# Mutational analysis of a minibinder against a DUF892 family protein

The site on this DUF892 family protein from a Chloroflexota bacterium offers few polar anchors. Its helices present mostly alanine, methionine and threonine, with occasional charges, beside a loop containing proline and leucine. A binder must bury these largely nonpolar surfaces while accommodating the charges and exposed backbone.

Target sequence: MGTKTDASKLIRDLGRVLPLLARDAMAAAMAAGTLPGPEGVAMAPQLRAVAAEETRDVESVAARIASLGGSPSLGLEALEAPRTRRASLKWLAKMQRESIDALVEAIPADADDAEGEATEHLLEHLISRKRDTVEILERAGR

Starting binder, a 66-residue minibinder with three helices: MRKAKASEKEIKKAANIYKIIKKASKNGDYSSDKSDELVDAFIEVLYFLWNLNSEEWKKFQKFLES

Structure prediction before any mutation:
Amino acid sequence: MGTKTDASKLIRDLGRVLPLLARDAMAAAMAAGTLPGPEGVAMAPQLRAVAAEETRDVESVAARIASLGGSPSLGLEALEAPRTRRASLKWLAKMQRESIDALVEAIPADADDAEGEATEHLLEHLISRKRDTVEILERAGR
Amino acid sequence: MRKAKASEKEIKKAANIYKIIKKASKNGDYSSDKSDELVDAFIEVLYFLWNLNSEEWKKFQKFLES
């Protein structure tokens, strides 16, 4: 049965997602500058584009939390990139997959009001882009 | 074309801002207006960071530890 969005639950679910998105954006930015070797350097523009996209994801999810009456938290745990290009790409892809799982779990169940539909649309959009990013990272990391 | 090299002062400033954002956001202890400011500051730090090369990233991380 369709129900109205539970703002408190959604704030909690999005609150678990937001630190992962911030981590992903930071890790992409770090990789853009630090990926070793000529093939790694060649990926820098693509990784900067990922960082830019994911910075907008952070903004969008933070704004959604705030609009629901919550206080967004970015977390910002320390990151240490692996030393090789291949390991760094696998590290990035793993983080993206973890974030995808958290995004899927945050989709409002049985919500059929405007707020629930708008949140679902946002999360599905992020999932779609992150799946594309995972494919790029895993292909480059083979 | 690569952007101009970041000075050590600029990298240290970004690290100090990042530490302020991290501390403030860890507890979520601010109003919605303040949260917008902190998210905006984080976004500006990201714009700065993704242009850093490997040596500049090492300096940034060193300043985070101090």

All structures and outcomes here are computed predictions, untested by experiment. Each mutant is built from, and compared with, the best design so far, termed the incumbent. Residues belong to the binder unless labelled as the target's.

1. In this binder, W57Y is predicted to reduce binding sharply. W57, in helix 3, lies against target A29, M30 and T34, and the tyrosine mutant yields no reliable model of the complex. The smaller, more polar ring probably cannot cover this patch as the indole does.

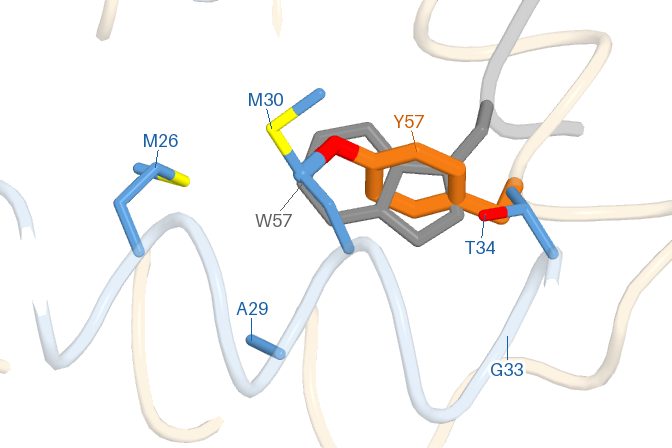
W57Y beside target A29, M30 and T34, with the old side chain gray, the new one orange and target residues blue. Only one of the repeated predictions is pictured each time, with dashes for its possible hydrogen bonds; only those that persist from model to model count as bonds in the text.

2. Modelling of N51R against the target places it level with the incumbent, and it is not retained. Both side chains at this helix 2 position only graze target R48, which may explain why the added positive charge costs little. Y30 gains packing on target P72 and S73 without evident benefit.

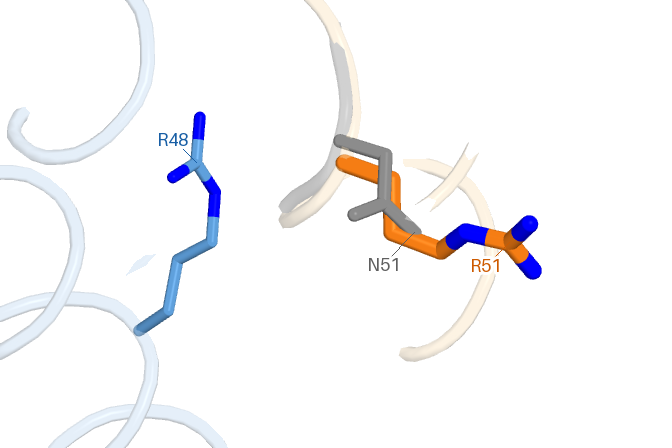
N51R near target R48.

3. The predicted effect of L38N is to weaken binding. L38, in helix 2, has no persistent target contact, and asparagine only brushes target L74. However, Y30 loses its hydrogen bond to the backbone of target P72. The leucine may support the binder's own packing and so position neighboring residues.

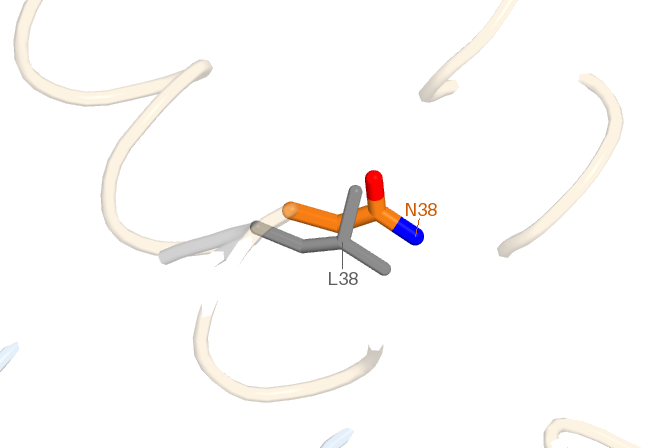
L38N, with no target residue close enough to be shown.

4. With N53I, the binder is expected to bind less tightly. This loop position makes marginal contact with target G33 in both forms, while V39 shifts from target A62 to E59. The contacts offer no clear explanation, although a β-branched residue may suit the turn less well than asparagine.

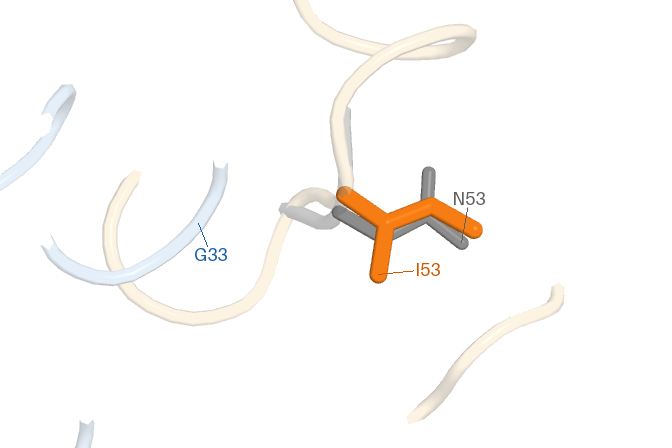
N53I near target G33.

5. Y18W greatly reduces predicted binding. Y18, in helix 1, rests on target M26 and L76, whereas the tryptophan mutant cannot be placed on the target with confidence. The bicyclic ring may fit poorly between the target's helix and loop.

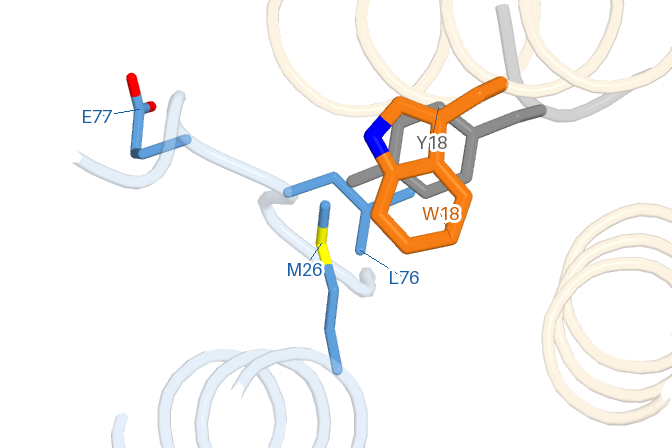
Y18W with target M26, L76 and E77.

6. Modelling places Y18F far below the incumbent. Phenylalanine preserves the packing on target M26 and L76, although F42 loses contact with that methionine. These modest changes do not account for so large a penalty. Together with Y18W, the result suggests that both the shape and the hydroxyl of tyrosine matter, though no hydrogen bond from it to the target is evident.

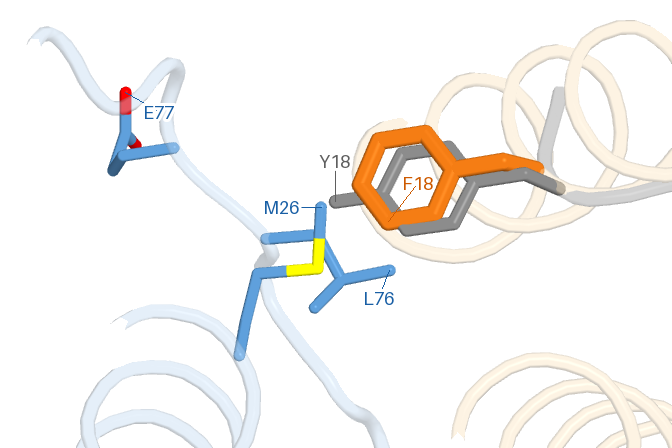
Y18F with target M26, L76 and E77.

7. The computed effect of K22I is to improve binding, and this mutant becomes the incumbent. In helix 1, lysine packs only on target L76, while isoleucine extends to target E77 and A78. S25 gains hydrogen bonds to the backbone of target G75 and L76, and Y30 gains packing on target S73, although Y18 releases target L76. A compact, nonpolar side chain apparently lets the target loop settle more closely against this helix.

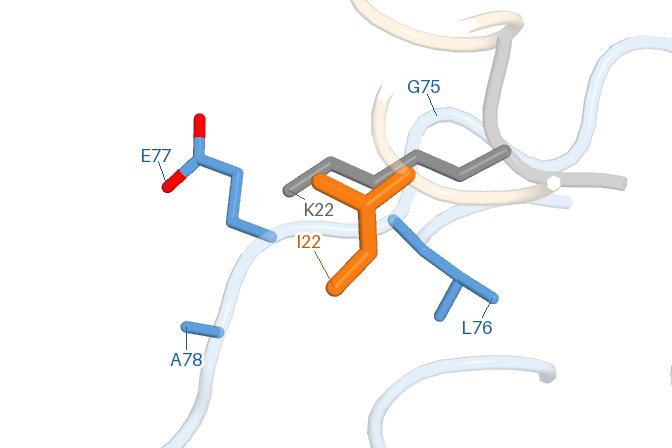
K22I against target G75, L76, E77 and A78.

8. With Y30N/I43E/N53K/F60L, the binder is expected to bind far less tightly, and no dependable complex emerges. In the incumbent, the loop residue Y30 packs on target S73, I43 on target T55 and E59, and F60 on target M26, while N53 skims target G33. I43E would put one carboxylate beside another, and Y30N and F60L remove aromatic surface, but their separate costs are unresolved.

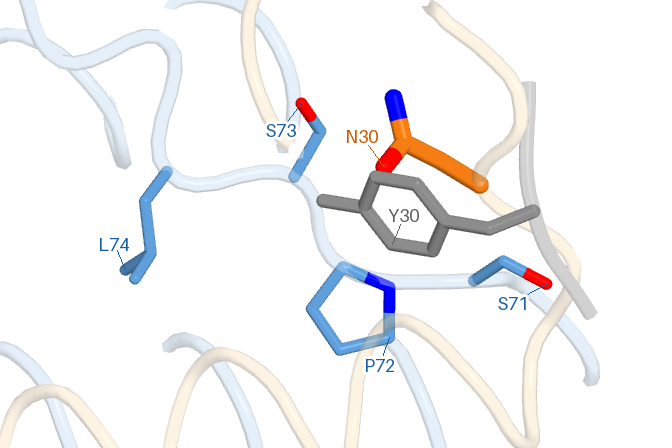
Y30N, overlaid on the earlier design's pose, with target S71, P72, S73 and L74.

9. In this binder, S35K is predicted to reduce binding. Serine in helix 2 sits against target S71 and P72, whereas lysine contacts target S73. I21 loses target L76, Y30 loses target S73, and S25 loses its hydrogen bond to target G75. In this background, the longer side chain appears to unsettle the fit along the target loop.

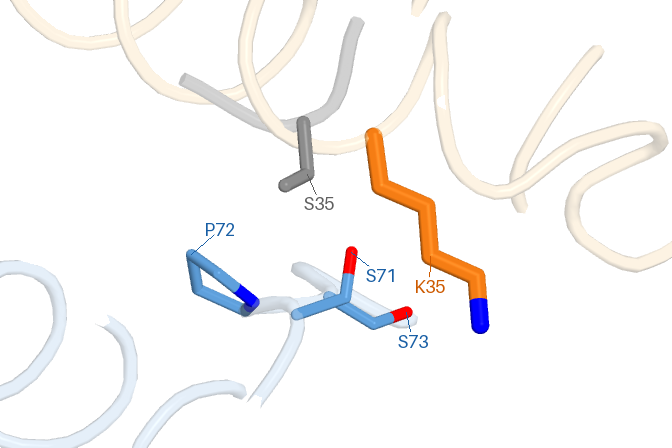
S35K with target S71, P72 and S73.

10. Modelling puts R2K/S35T/L46Y/S54Q well below the incumbent, by a large margin and without a credible bound structure. R2 has no regular target contact, S35 meets target S71 and P72, and S54 shares a backbone hydrogen bond with target G33. L46, in helix 2, packs on target A25, M26 and T55, where a bulky phenol could cause crowding. That cause is plausible but not isolated.

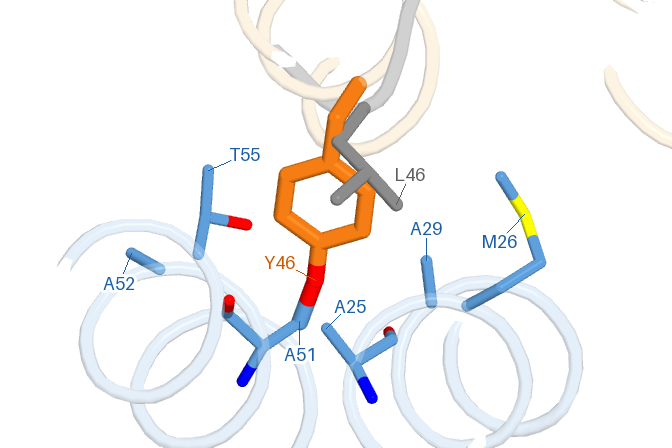
L46Y among target A25, M26, A29 and T55.

11. The predicted effect of I21Q/S35R/L46F/F60L is a severe loss of binding, and the mutant's placement is uncertain. Glutamine replaces nonpolar packing on target L76, and arginine adds bulk where serine meets target S71 and P72. Both L46 and F60 contact target M26, so swapping their side chains may distort the fit around that methionine. No single mutation can be blamed.

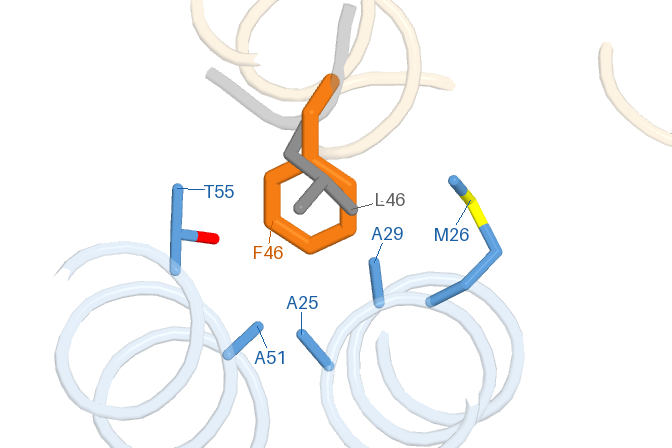
L46F among target A25, M26, A29 and T55.

12. With Y18L/S25E/Y30V/I43F, binding is expected to be much weaker, and no trustworthy interface forms. The mutant removes the rings that meet target M26 and S73, and enlarges the residue on target T55 and E59. It also puts a charge at S25, which packs and hydrogen bonds against target G75 and L76. Any of these changes could contribute.

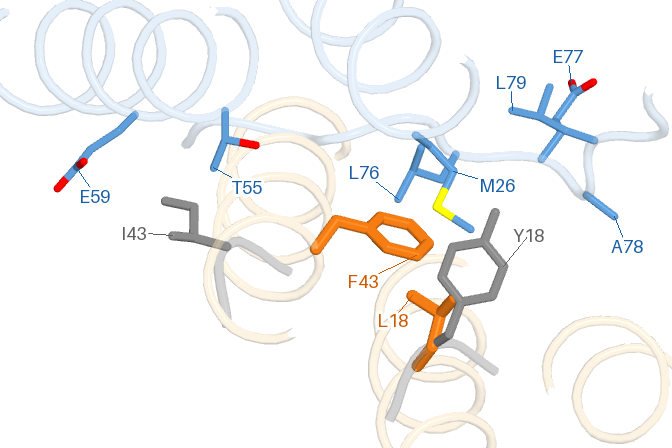
I43F and Y18L, overlaid on the earlier design's pose, with target M26, T55, E59 and L76.

13. L38R lowers predicted binding. Leucine and arginine both lie at the fringe of target L74, but the surrounding contacts rearrange. Y30 gains target L74 and G75, S35 trades target S71 for S73, I21 loses target L76, and S25 loses its bond to target G75. As with L38N, a polar replacement seems to disturb the binder's support for these loop contacts.

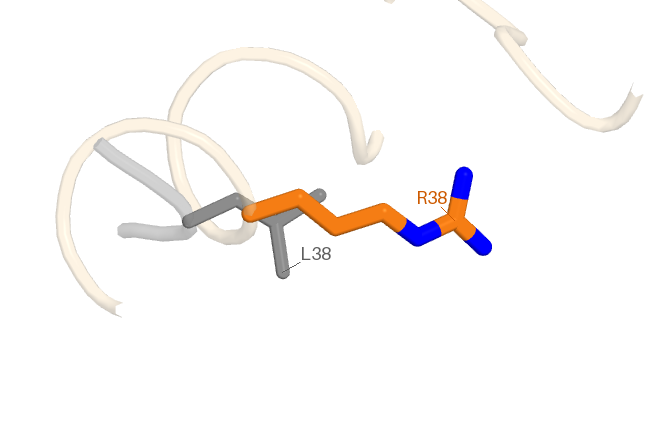
L38R, with no target residue near enough to be drawn.

14. Modelling places D36H about level with the incumbent, which stands. Aspartate in helix 2 lightly contacts target A66 and P72, while histidine packs on target A66. This small patch at the interface edge probably buries too little surface to matter.

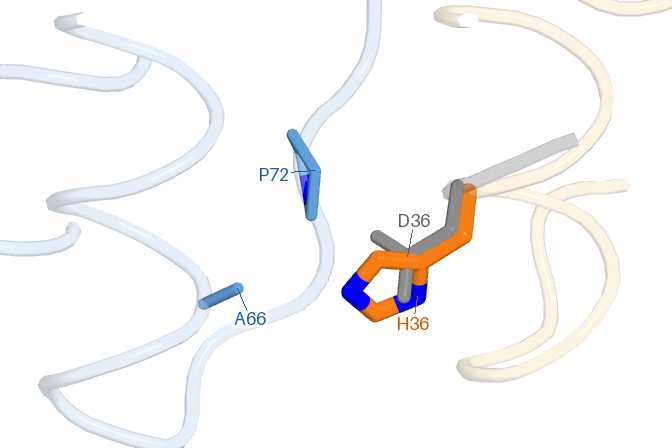
D36H near target A66 and P72.

15. Y47R is predicted to strengthen binding and is carried forward. Y47, in helix 2, makes no sustained target contact, whereas arginine forms a salt bridge with target E59. Its long, positively charged side chain reaches a carboxylate adjoining the patch covered by I43, which probably explains the gain.

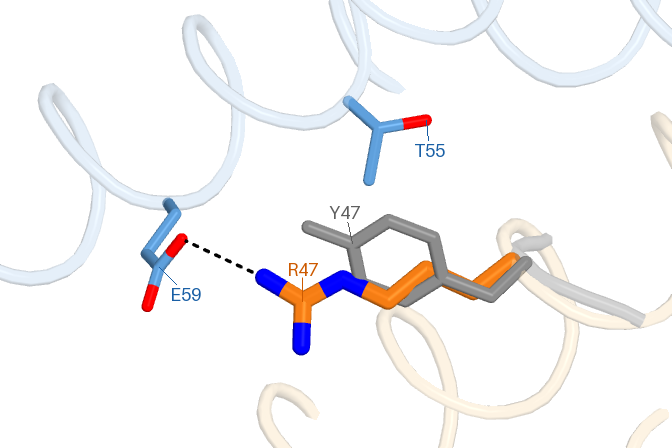
Y47R with target T55 and E59.

16. With S35K/W50I/S54P/Q61L, the binder is expected to bind more tightly, and all four mutations enter the incumbent. In helix 2, I50 keeps tryptophan's contacts with target R48, A51 and A52 but gives up target A29 and T55. In helix 3, P54 loses serine's backbone hydrogen bond to target G33, and L61 grazes target M30 as well as the T34 that glutamine brushed. I43 gains target V58, while I22 loses target L76.

Here K35 retains serine's packing on target S71 and P72, unlike in mutant 9, so its effect seems to depend on context. Proline may stabilize the start of helix 3, but the contacts do not explain the improvement, and no mutation can be credited alone.

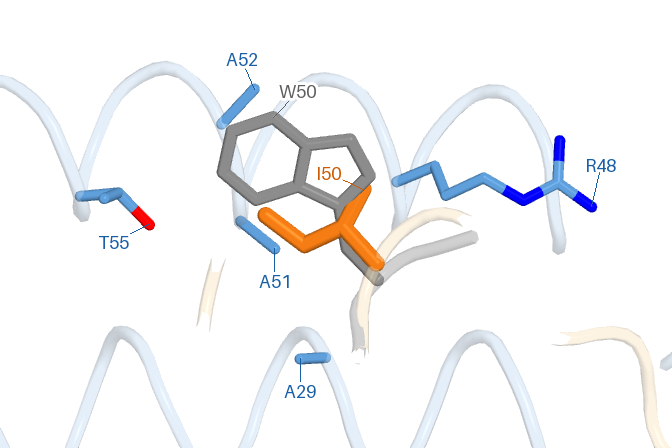
W50I with target A29, R48, A51, A52 and T55.

17. In this binder, M1L leaves predicted binding essentially unchanged and is not retained. Neither N-terminal residue holds a contact with the target, consistent with a neutral exchange of nonpolar side chains. I22 shifts from target A78 to L76 with no apparent consequence.

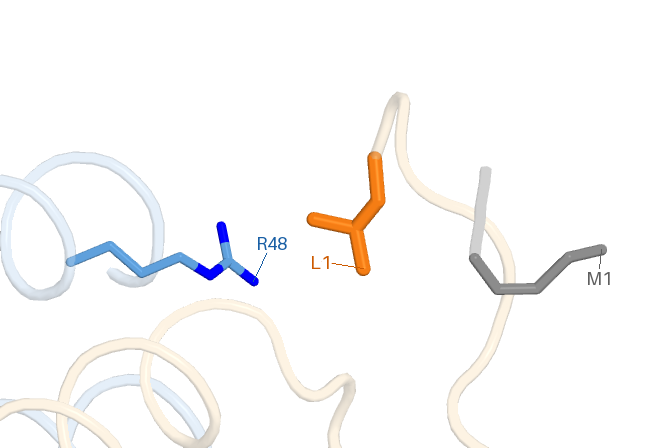
M1L, with the earlier binder overlaid on the new pose, near target R48.

The best design overall is mutant 16, which carries K22I/S35K/Y47R/W50I/S54P/Q61L. It has a confidently modelled interface and is predicted to bind far better than the starting binder.

Final sequence: MRKAKASEKEIKKAANIYKIIIKASKNGDYSSDKKDELVDAFIEVLRFLINLNPEEWKKFLKFLES

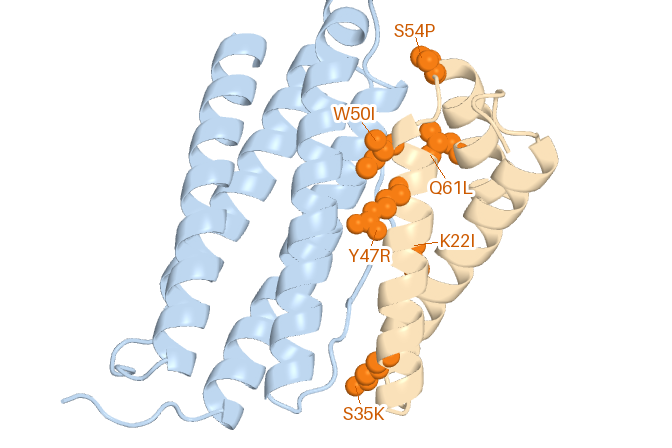
The final complex, with the target pale blue, the binder pale orange and side chains that differ from the start as orange spheres.

The predictions favor a broad nonpolar face centered on target M26, which is surrounded by Y18, L46, L49, W57 and F60. Tyrosine is preferred at 18 over either other aromatic tried, and tryptophan over tyrosine at 57, where it also covers target A29, M30, G33 and T34. Helix 2 supplies further hydrophobic packing through V39 and F42 on target A62, A22 and the loop, I43 on target T55, V58 and E59, and I50 on target R48, A51 and A52.

Along the target loop, the models favor isoleucine over lysine at 22 and retain a small serine at 25 that bonds to the backbone. Lysine at 35 appears beneficial only as part of a combination, and may merely be tolerated there. The clearest favorable charge pairing is R47 with target E59.

The predictions disfavor polar residues at 38 and isoleucine at 53, although neither position makes much contact. Aromatics at 46, glutamate or phenylalanine at 43, and smaller residues at 30 or 60 also warrant caution, though they occur only in combined mutants. The substitutions tried at 1, 36 and 51 make little predicted difference.